The target is a homing endonuclease from an unclassified Caudoviricetes virus: MEDYKRKVYPTNANGNLEIIKYINCSNVEVRFVDTGFVTTARMDSIRDGCVKDRLCKSVFGIGFIGDGEFKVSVKRKQTKAYKSWFRMLERCYSKKLHKKYPTYIGCAVHPDWHNFQTFAKWYYDNYPSDGNKYDLDKDILIEGNKVYSASACSFVTRRENTVKARAKSYTFKSPKGVDITIYNMAEFCRSNDLCHKMMSSVFNGRAKSHKGWTKSNHSSNQ

The starting design is a 63-residue minibinder: MLNLSGLSDEQLAEGIDAYEAAGREVAERYRRQGISPADEREMSRSLREAIEAFRAELRRRAQ

Computed backbone of the complex, before any changes:
Amino acid sequence: MEDYKRKVYPTNANGNLEIIKYINCSNVEVRFVDTGFVTTARMDSIRDGCVKDRLCKSVFGIGFIGDGEFKVSVKRKQTKAYKSWFRMLERCYSKKLHKKYPTYIGCAVHPDWHNFQTFAKWYYDNYPSDGNKYDLDKDILIEGNKVYSASACSFVTRRENTVKARAKSYTFKSPKGVDITIYNMAEFCRSNDLCHKMMSSVFNGRAKSHKGWTKSNHSSNQ
Amino acid sequence: MLNLSGLSDEQLAEGIDAYEAAGREVAERYRRQGISPADEREMSRSLREAIEAFRAELRRRAQ
Repeated sequence: MEDYKRKVYPTNANGNLEIIKYINCSNVEVRFVDTGFVTTARMDSIRDGCVKDRLCKSVFGIGFIGDGEFKVSVKRKQTKAYKSWFRMLERCYSKKLHKKYPTYIGCAVHPDWHNFQTFAKWYYDNYPSDGNKYDLDKDILIEGNKVYSASACSFVTRRENTVKARAKSYTFKSPKGVDITIYNMAEFCRSNDLCHKMMSSVFNGRAKSHKGWTKSNHSSNQ
Repeated sequence: MLNLSGLSDEQLAEGIDAYEAAGREVAERYRRQGISPADEREMSRSLREAIEAFRAELRRRAQ
């Protein structure tokens, strides 16, 4: 019992832990030296080095699993949230990937999303439930964006991702009946005393008109 | 390049906050892991340029 107090044990991958309270062989409270993470483990797991430090930044030196309900794997298969999170960190922080795809150099992940639990909550809250397959995207909502975050990221189909990455304009019919192509909606609306929200509603068909502006019969592709 | 034309003022402010938070983490990672000074400078430069773009757009809208 007291013989285990302050004894330090290595782990296979997460540095050293210290026993801080021994209740019984199935309930040993430990603290990881490097991160301060506290958890309860079996004594045989401690001896075998199998105890995990959920605060260890083991994923590209940045990402950690965190203390929470969202799992890395289920039935020996990695969860889709974990795969998405891992690939995001790889794009931003893998030097090996950057040699093949240098356009990812300069990308970063918001610190809240270094914690897998925070990312996974957002993932499951935002992943569409329509049965379709989606990719995580950081720059459809904000063209040229370099930072993955809850405010900038969305889920898109590959086709939708390609189309929206190339969408550079909006076409409306003016009050005079002329098709007008707008490349900067916010600036155009300010300059013409228009509501950006209402013009967006006209464009996507939620409203019929705004101050005489109507949806063009032409697509932005045409 | 960043295209900020479709963002609200609130979205621009959120972008600044996100990029500043990411910049603080670059500095911490450099200290902890010893990534090369060149890699640290490039990441920091990219983030600072984006922050200035967000701020410049907010200034433009205020004029």

The site is made mostly of loops. The target's Leu141 to Ser151 stretch faces the binder's N-terminal loop and the early part of helix 1. Farther along, that helix passes the target's Pro111 and His114, then Ile62 and Tyr93, while helix 2 reaches target Lys95. All structures are computed, and each outcome comes from comparing predictions rather than from measurement.

## Round 1: Y19D

Binder Tyr19, in helix 1, hydrogen-bonds to the target's Asn145 and Lys146 backbone and rests against Val147. Swapping it for aspartate is predicted to destabilize the complex, so the starting design remains the parent sequence. The variant cannot be placed reliably, perhaps because aspartate lacks the ring's reach and nonpolar surface.

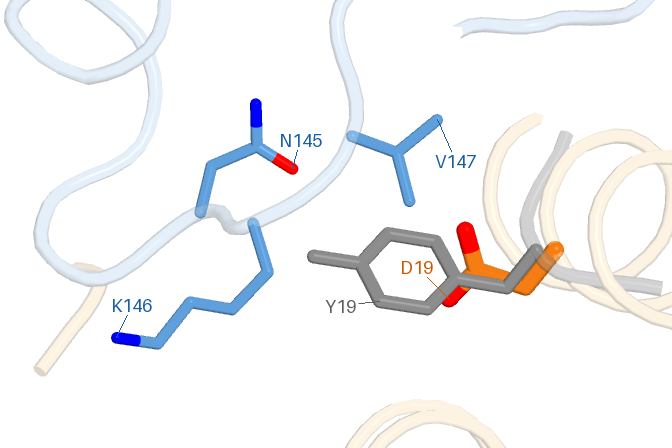
Y19D laid onto the parent's pose, with the old side chain gray, the new one orange, and target Asn145, Lys146 and Val147 blue. Throughout, dashed lines are the polar contacts of just the one model drawn; the discussion ignores those that don't recur across predictions.

## Round 2: L47Y

In helix 2, binder Leu47 only grazes target Val147. Tyrosine here is predicted to stabilize the complex and enters the parent sequence. It lies against Val147 and hydrogen-bonds to the backbone of target Gly106, suggesting that a ring with a polar tip suits this spot. Elsewhere, binder Arg32 loses both a hydrogen bond to target Gly61 and a potentially repulsive approach to Lys57.

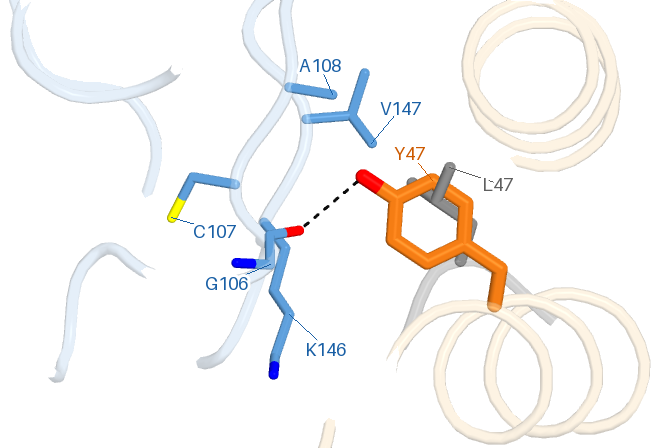
L47Y beside target Gly106, Ala108 and Val147.

## Round 3: Q11E

Binder Gln11, in helix 1, makes marginal contact with target Ser151. Glutamate is predicted to destabilize the complex greatly, and the swap is dropped. No dependable binding mode emerges, and so faint an original contact does not explain the loss.

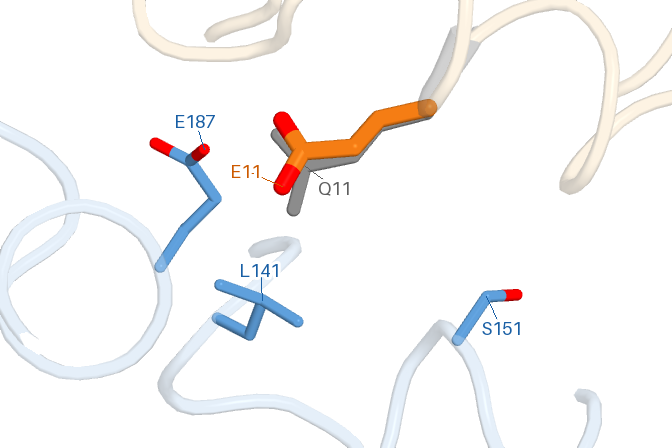
Q11E on the parent's pose, near target Leu141, Ser151 and Glu187.

## Round 4: V26L and R29F

In the binder's helix 1, Val26 brushes target Ala108, while Arg29 leans on target Tyr93 and hydrogen-bonds to its backbone. Together, the swaps are predicted to stabilize the complex, and both are kept.

Leu26 reaches the target's Tyr93, Gly106 and Ala108, and Phe29 meets Ile62 and Tyr93. Hydrogen bonds also appear from binder Glu25 to target His114, replacing a packing contact, and from binder Tyr30 to the Gly106 backbone. Fuller nonpolar packing probably helps, though neither swap can be credited alone.

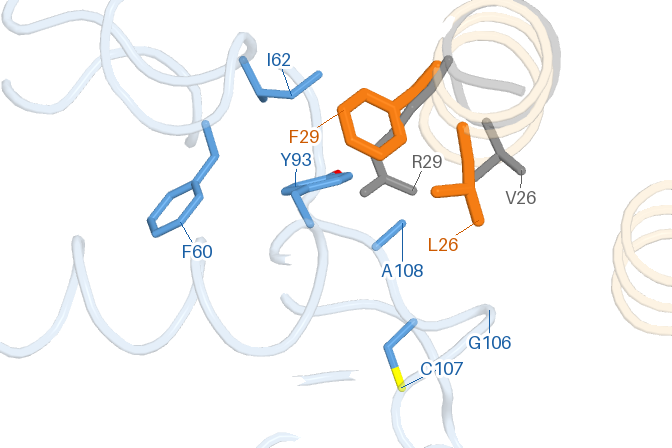
V26L and R29F near target Ile62, Tyr93 and Ala108, with the old binder laid onto the new pose.

## Round 5: L7F

Leu7, in the binder's N-terminal loop, sits against target Ile142. Phenylalanine is predicted to destabilize the complex severely, so leucine stays. The variant's position is uncertain, but a rigid ring may fit poorly where a branched side chain sat.

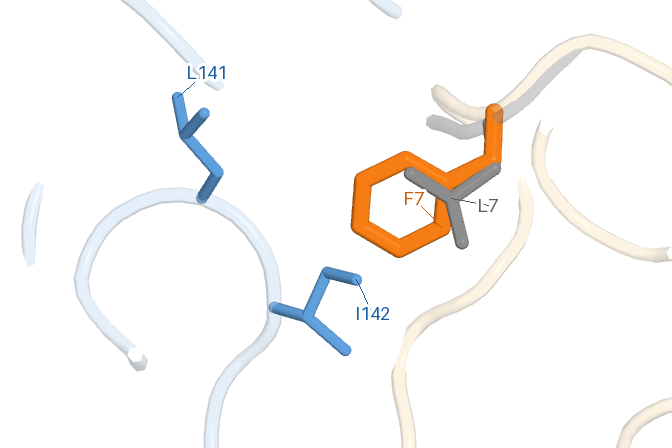
L7F on the parent's pose, beside target Leu141 and Ile142.

## Round 6: L26F

Binder Leu26 nestles among target Tyr93, Gly106 and Ala108. Enlarging it to phenylalanine is predicted to destabilize the complex, leaving the parent sequence unchanged. The ring finds no lasting contact, and the hydrogen bonds from binder Glu25 and Tyr30 vanish, although binder Met43 now touches Gly106. Leucine seems the best fit, with valine short and phenylalanine bulky.

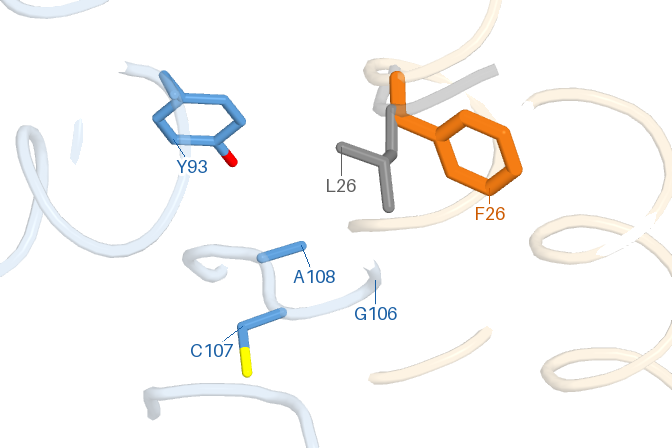
L26F with target Tyr93, Gly106 and Ala108.

## Round 7: E25I and Y47K

Binder Glu25 touches target Pro111 and hydrogen-bonds to His114, while binder Tyr47 spans target Gly106 and Val147. The pair of swaps is predicted to destabilize the complex strongly and is discarded. No trustworthy arrangement results. Both original hydrogen-bonding groups are gone, so either swap could be responsible.

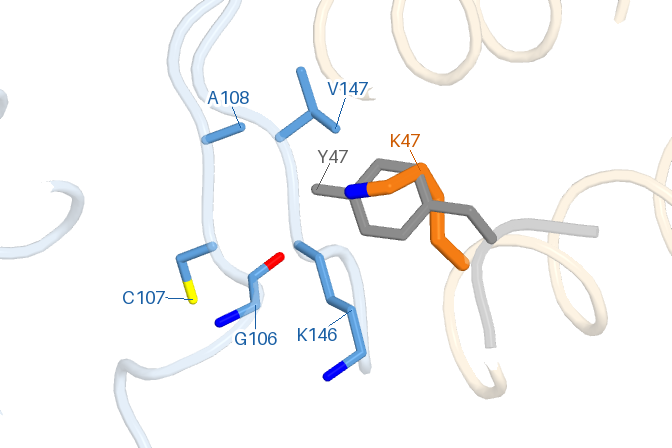
Y47K on the parent's pose, near target Gly106, Lys146 and Val147.

## Round 8: G6K and F29E

The binder's loop residue Gly6 has no regular partner, whereas its Phe29 covers target Ile62 and Tyr93. These swaps are predicted to destabilize the complex greatly, and neither is kept. The binding geometry is unresolved. A charge against that nonpolar patch is plausibly costly, but losing glycine's flexibility could also matter.

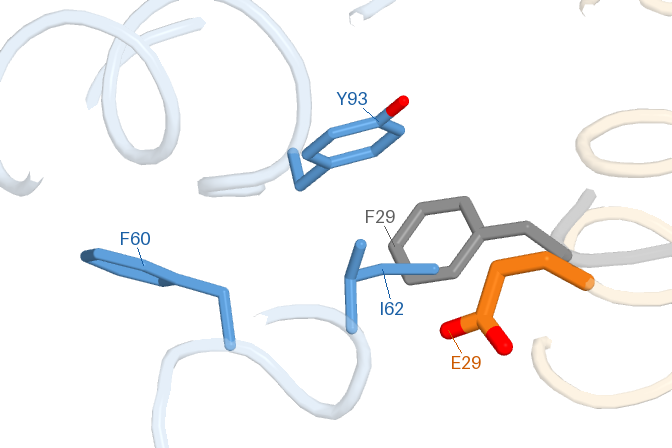
F29E on the parent's pose, facing target Phe60, Ile62 and Tyr93.

## Round 9: Y47D

Binder Tyr47, which bonds to the target's Gly106 backbone and contacts Val147, now changes alone. Aspartate is predicted to destabilize the complex sharply, so tyrosine remains. The variant has no convincing placement, probably because a short, charged side chain can replace neither interaction.

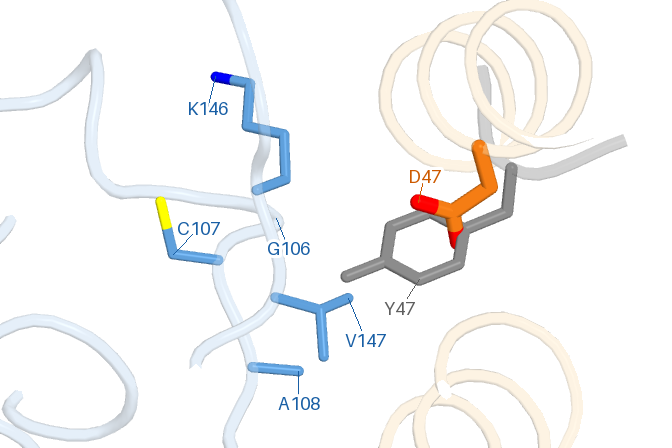
Y47D beside target Gly106, Lys146 and Val147.

## Round 10: N3T and E25K

Asn3, in the binder's loop, skims target Ile142 and Glu143, and binder Glu25 engages target Pro111 and His114. Changing both is predicted to destabilize the complex heavily, and the parent sequence stands. No reliable contacts can be read. Charge reversal beside His114 is a reasonable suspect, but its effect is not isolated.

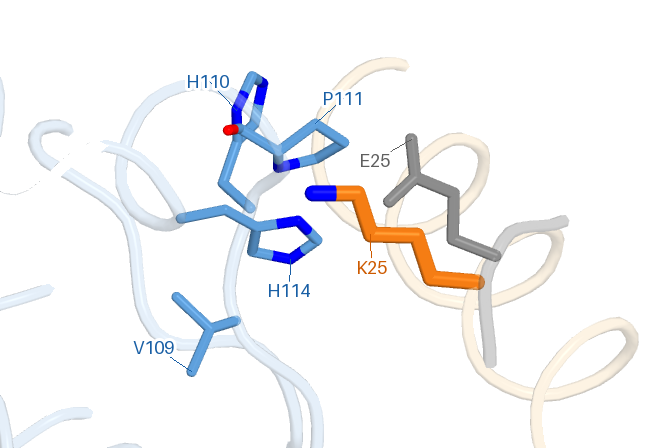
E25K on the parent's pose, near target Pro111 and His114.

## Round 11: S5D and A22R

Binder Ser5, in the loop, makes no consistent contact, while Ala22 in helix 1 abuts target Val147. The combination is predicted to destabilize the complex greatly and is set aside. How it would dock is unclear. Arginine may crowd a space suited to alanine, though the aspartate could contribute.

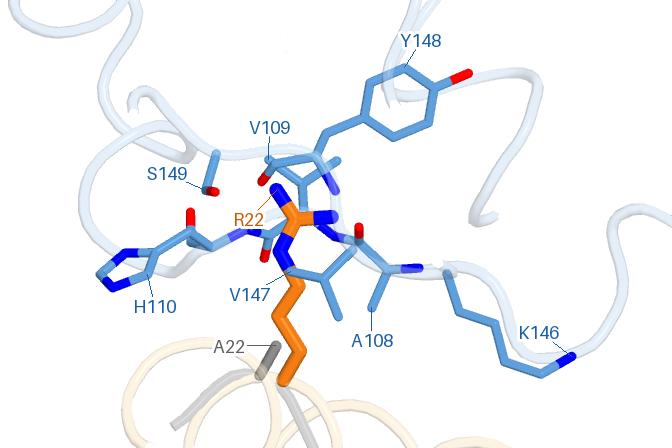
A22R on the parent's pose, near target Ala108, His110 and Val147.

## Round 12: L2N

Near the binder's N-terminus, Leu2 lies over target Gly144. Asparagine is predicted to destabilize the complex severely and is not adopted. The variant finds no settled position. Since the side chains are similar in size, leucine's nonpolar character is probably what counts.

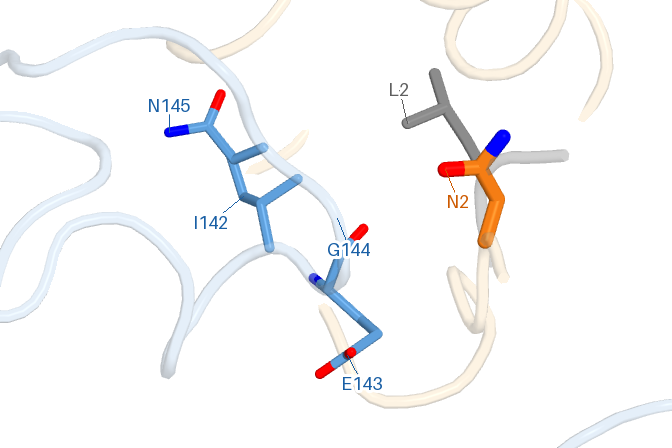
L2N beside the target loop from Ile142 to Asn145.

## Round 13: Y19R

Binder Tyr19 hydrogen-bonds to target Asn145 and the Lys146 backbone while pressing against Lys146 and Val147. Arginine is predicted to destabilize the complex strongly, so the parent sequence holds. No clear pose emerges. Arginine can donate hydrogen bonds, but it lacks the ring and may be repelled by Lys146.

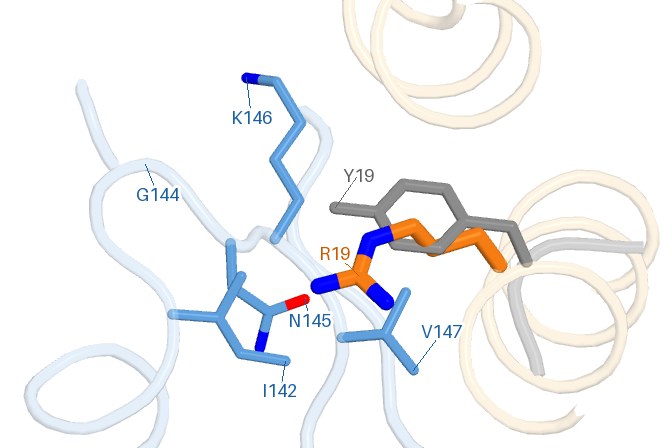
Y19R on the parent's pose, with target Asn145, Lys146 and Val147.

## Round 14: Q33D

At the end of helix 1, binder Gln33 has only glancing contact with target Lys95. Aspartate is predicted to stabilize the complex greatly and joins the parent sequence.

Asp33 hydrogen-bonds to Lys95 through its own backbone. Binder Arg32 regains its bond to the target's Gly61 backbone, and binder Glu25 trades its hydrogen bond with target His114 for packing. The negative charge may attract the lysine or help seat the helix end, although no salt bridge is seen.

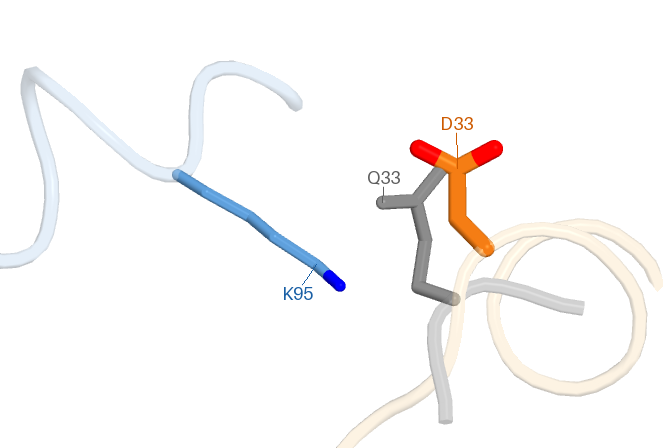
Q33D next to target Lys95.

## Round 15: Y19E

Binder Tyr19 still engages the target loop from Asn145 to Val147. Glutamate is predicted to destabilize the complex greatly and is rejected. Its placement, too, is unreliable. With both charges disfavored here, the likely need is for tyrosine's combination of packing and hydrogen bonding.

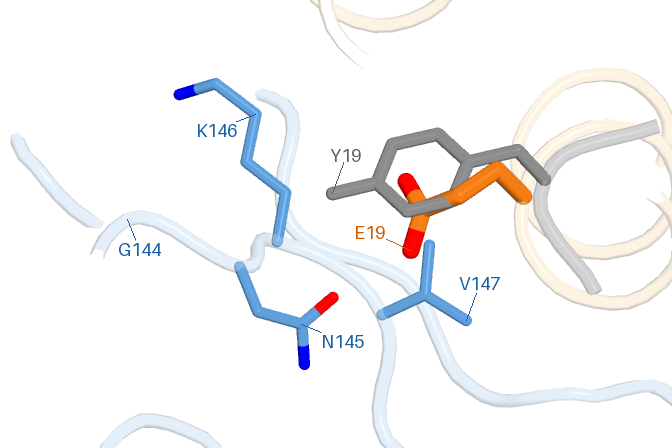
Y19E on the parent's pose, along target Gly144 to Val147.

## Round 16: I35H

Ile35, in the loop between the binder's helices, lightly contacts target Ile105. Histidine is predicted to leave the complex about as stable as before, so isoleucine is retained.

His35 rests on target Lys95, and binder Leu2 shifts from target Gly144 to Asn145. Meanwhile, binder Tyr30 loses its bond to target Gly106, and binder Asp39 leaves Ile105. The gains and losses may simply cancel.

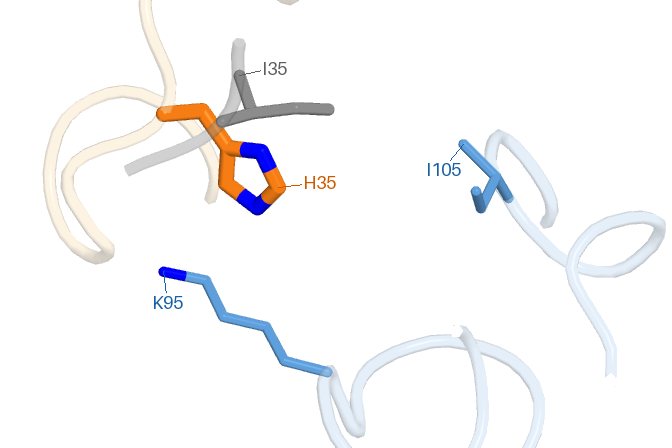
I35H with target Lys95 and Ile105.

## What this target wants

The best-ranked variant carries V26L, R29F, Q33D and L47Y, and is predicted to form a far more stable complex than the start: MLNLSGLSDEQLAEGIDAYEAAGRELAEFYRRDGISPADEREMSRSYREAIEAFRAELRRRAQ

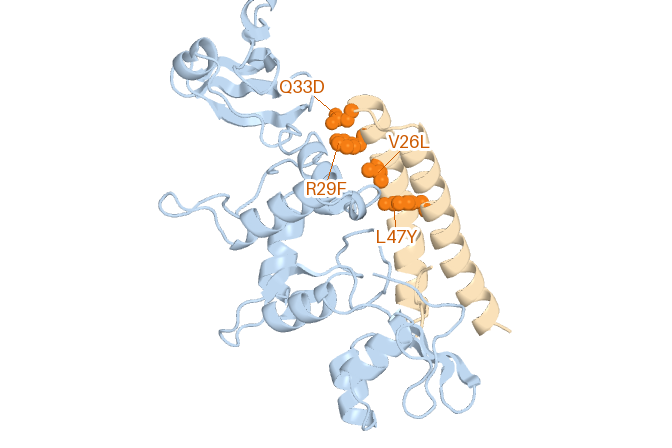
The final complex, with the target pale blue, the binder pale orange and the side chains that differ from the start as orange spheres.

The predictions favor tyrosines at binder positions 19 and 47, where each combines contact with target Val147 and a hydrogen bond to loop backbone. They also favor leucines at binder positions 2 and 7, against target Gly144 and Ile142, and the Leu26 and Phe29 pair around target Tyr93. Aspartate is preferred at position 33, beside target Lys95.

Binder Gln11 is worth keeping, for unclear reasons. So are the small Ala22 and the acidic Glu25, though that evidence comes only from paired swaps. The predictions argue against charged replacements for either tyrosine, asparagine at position 2, and the extra bulk of phenylalanine at 7 or 26.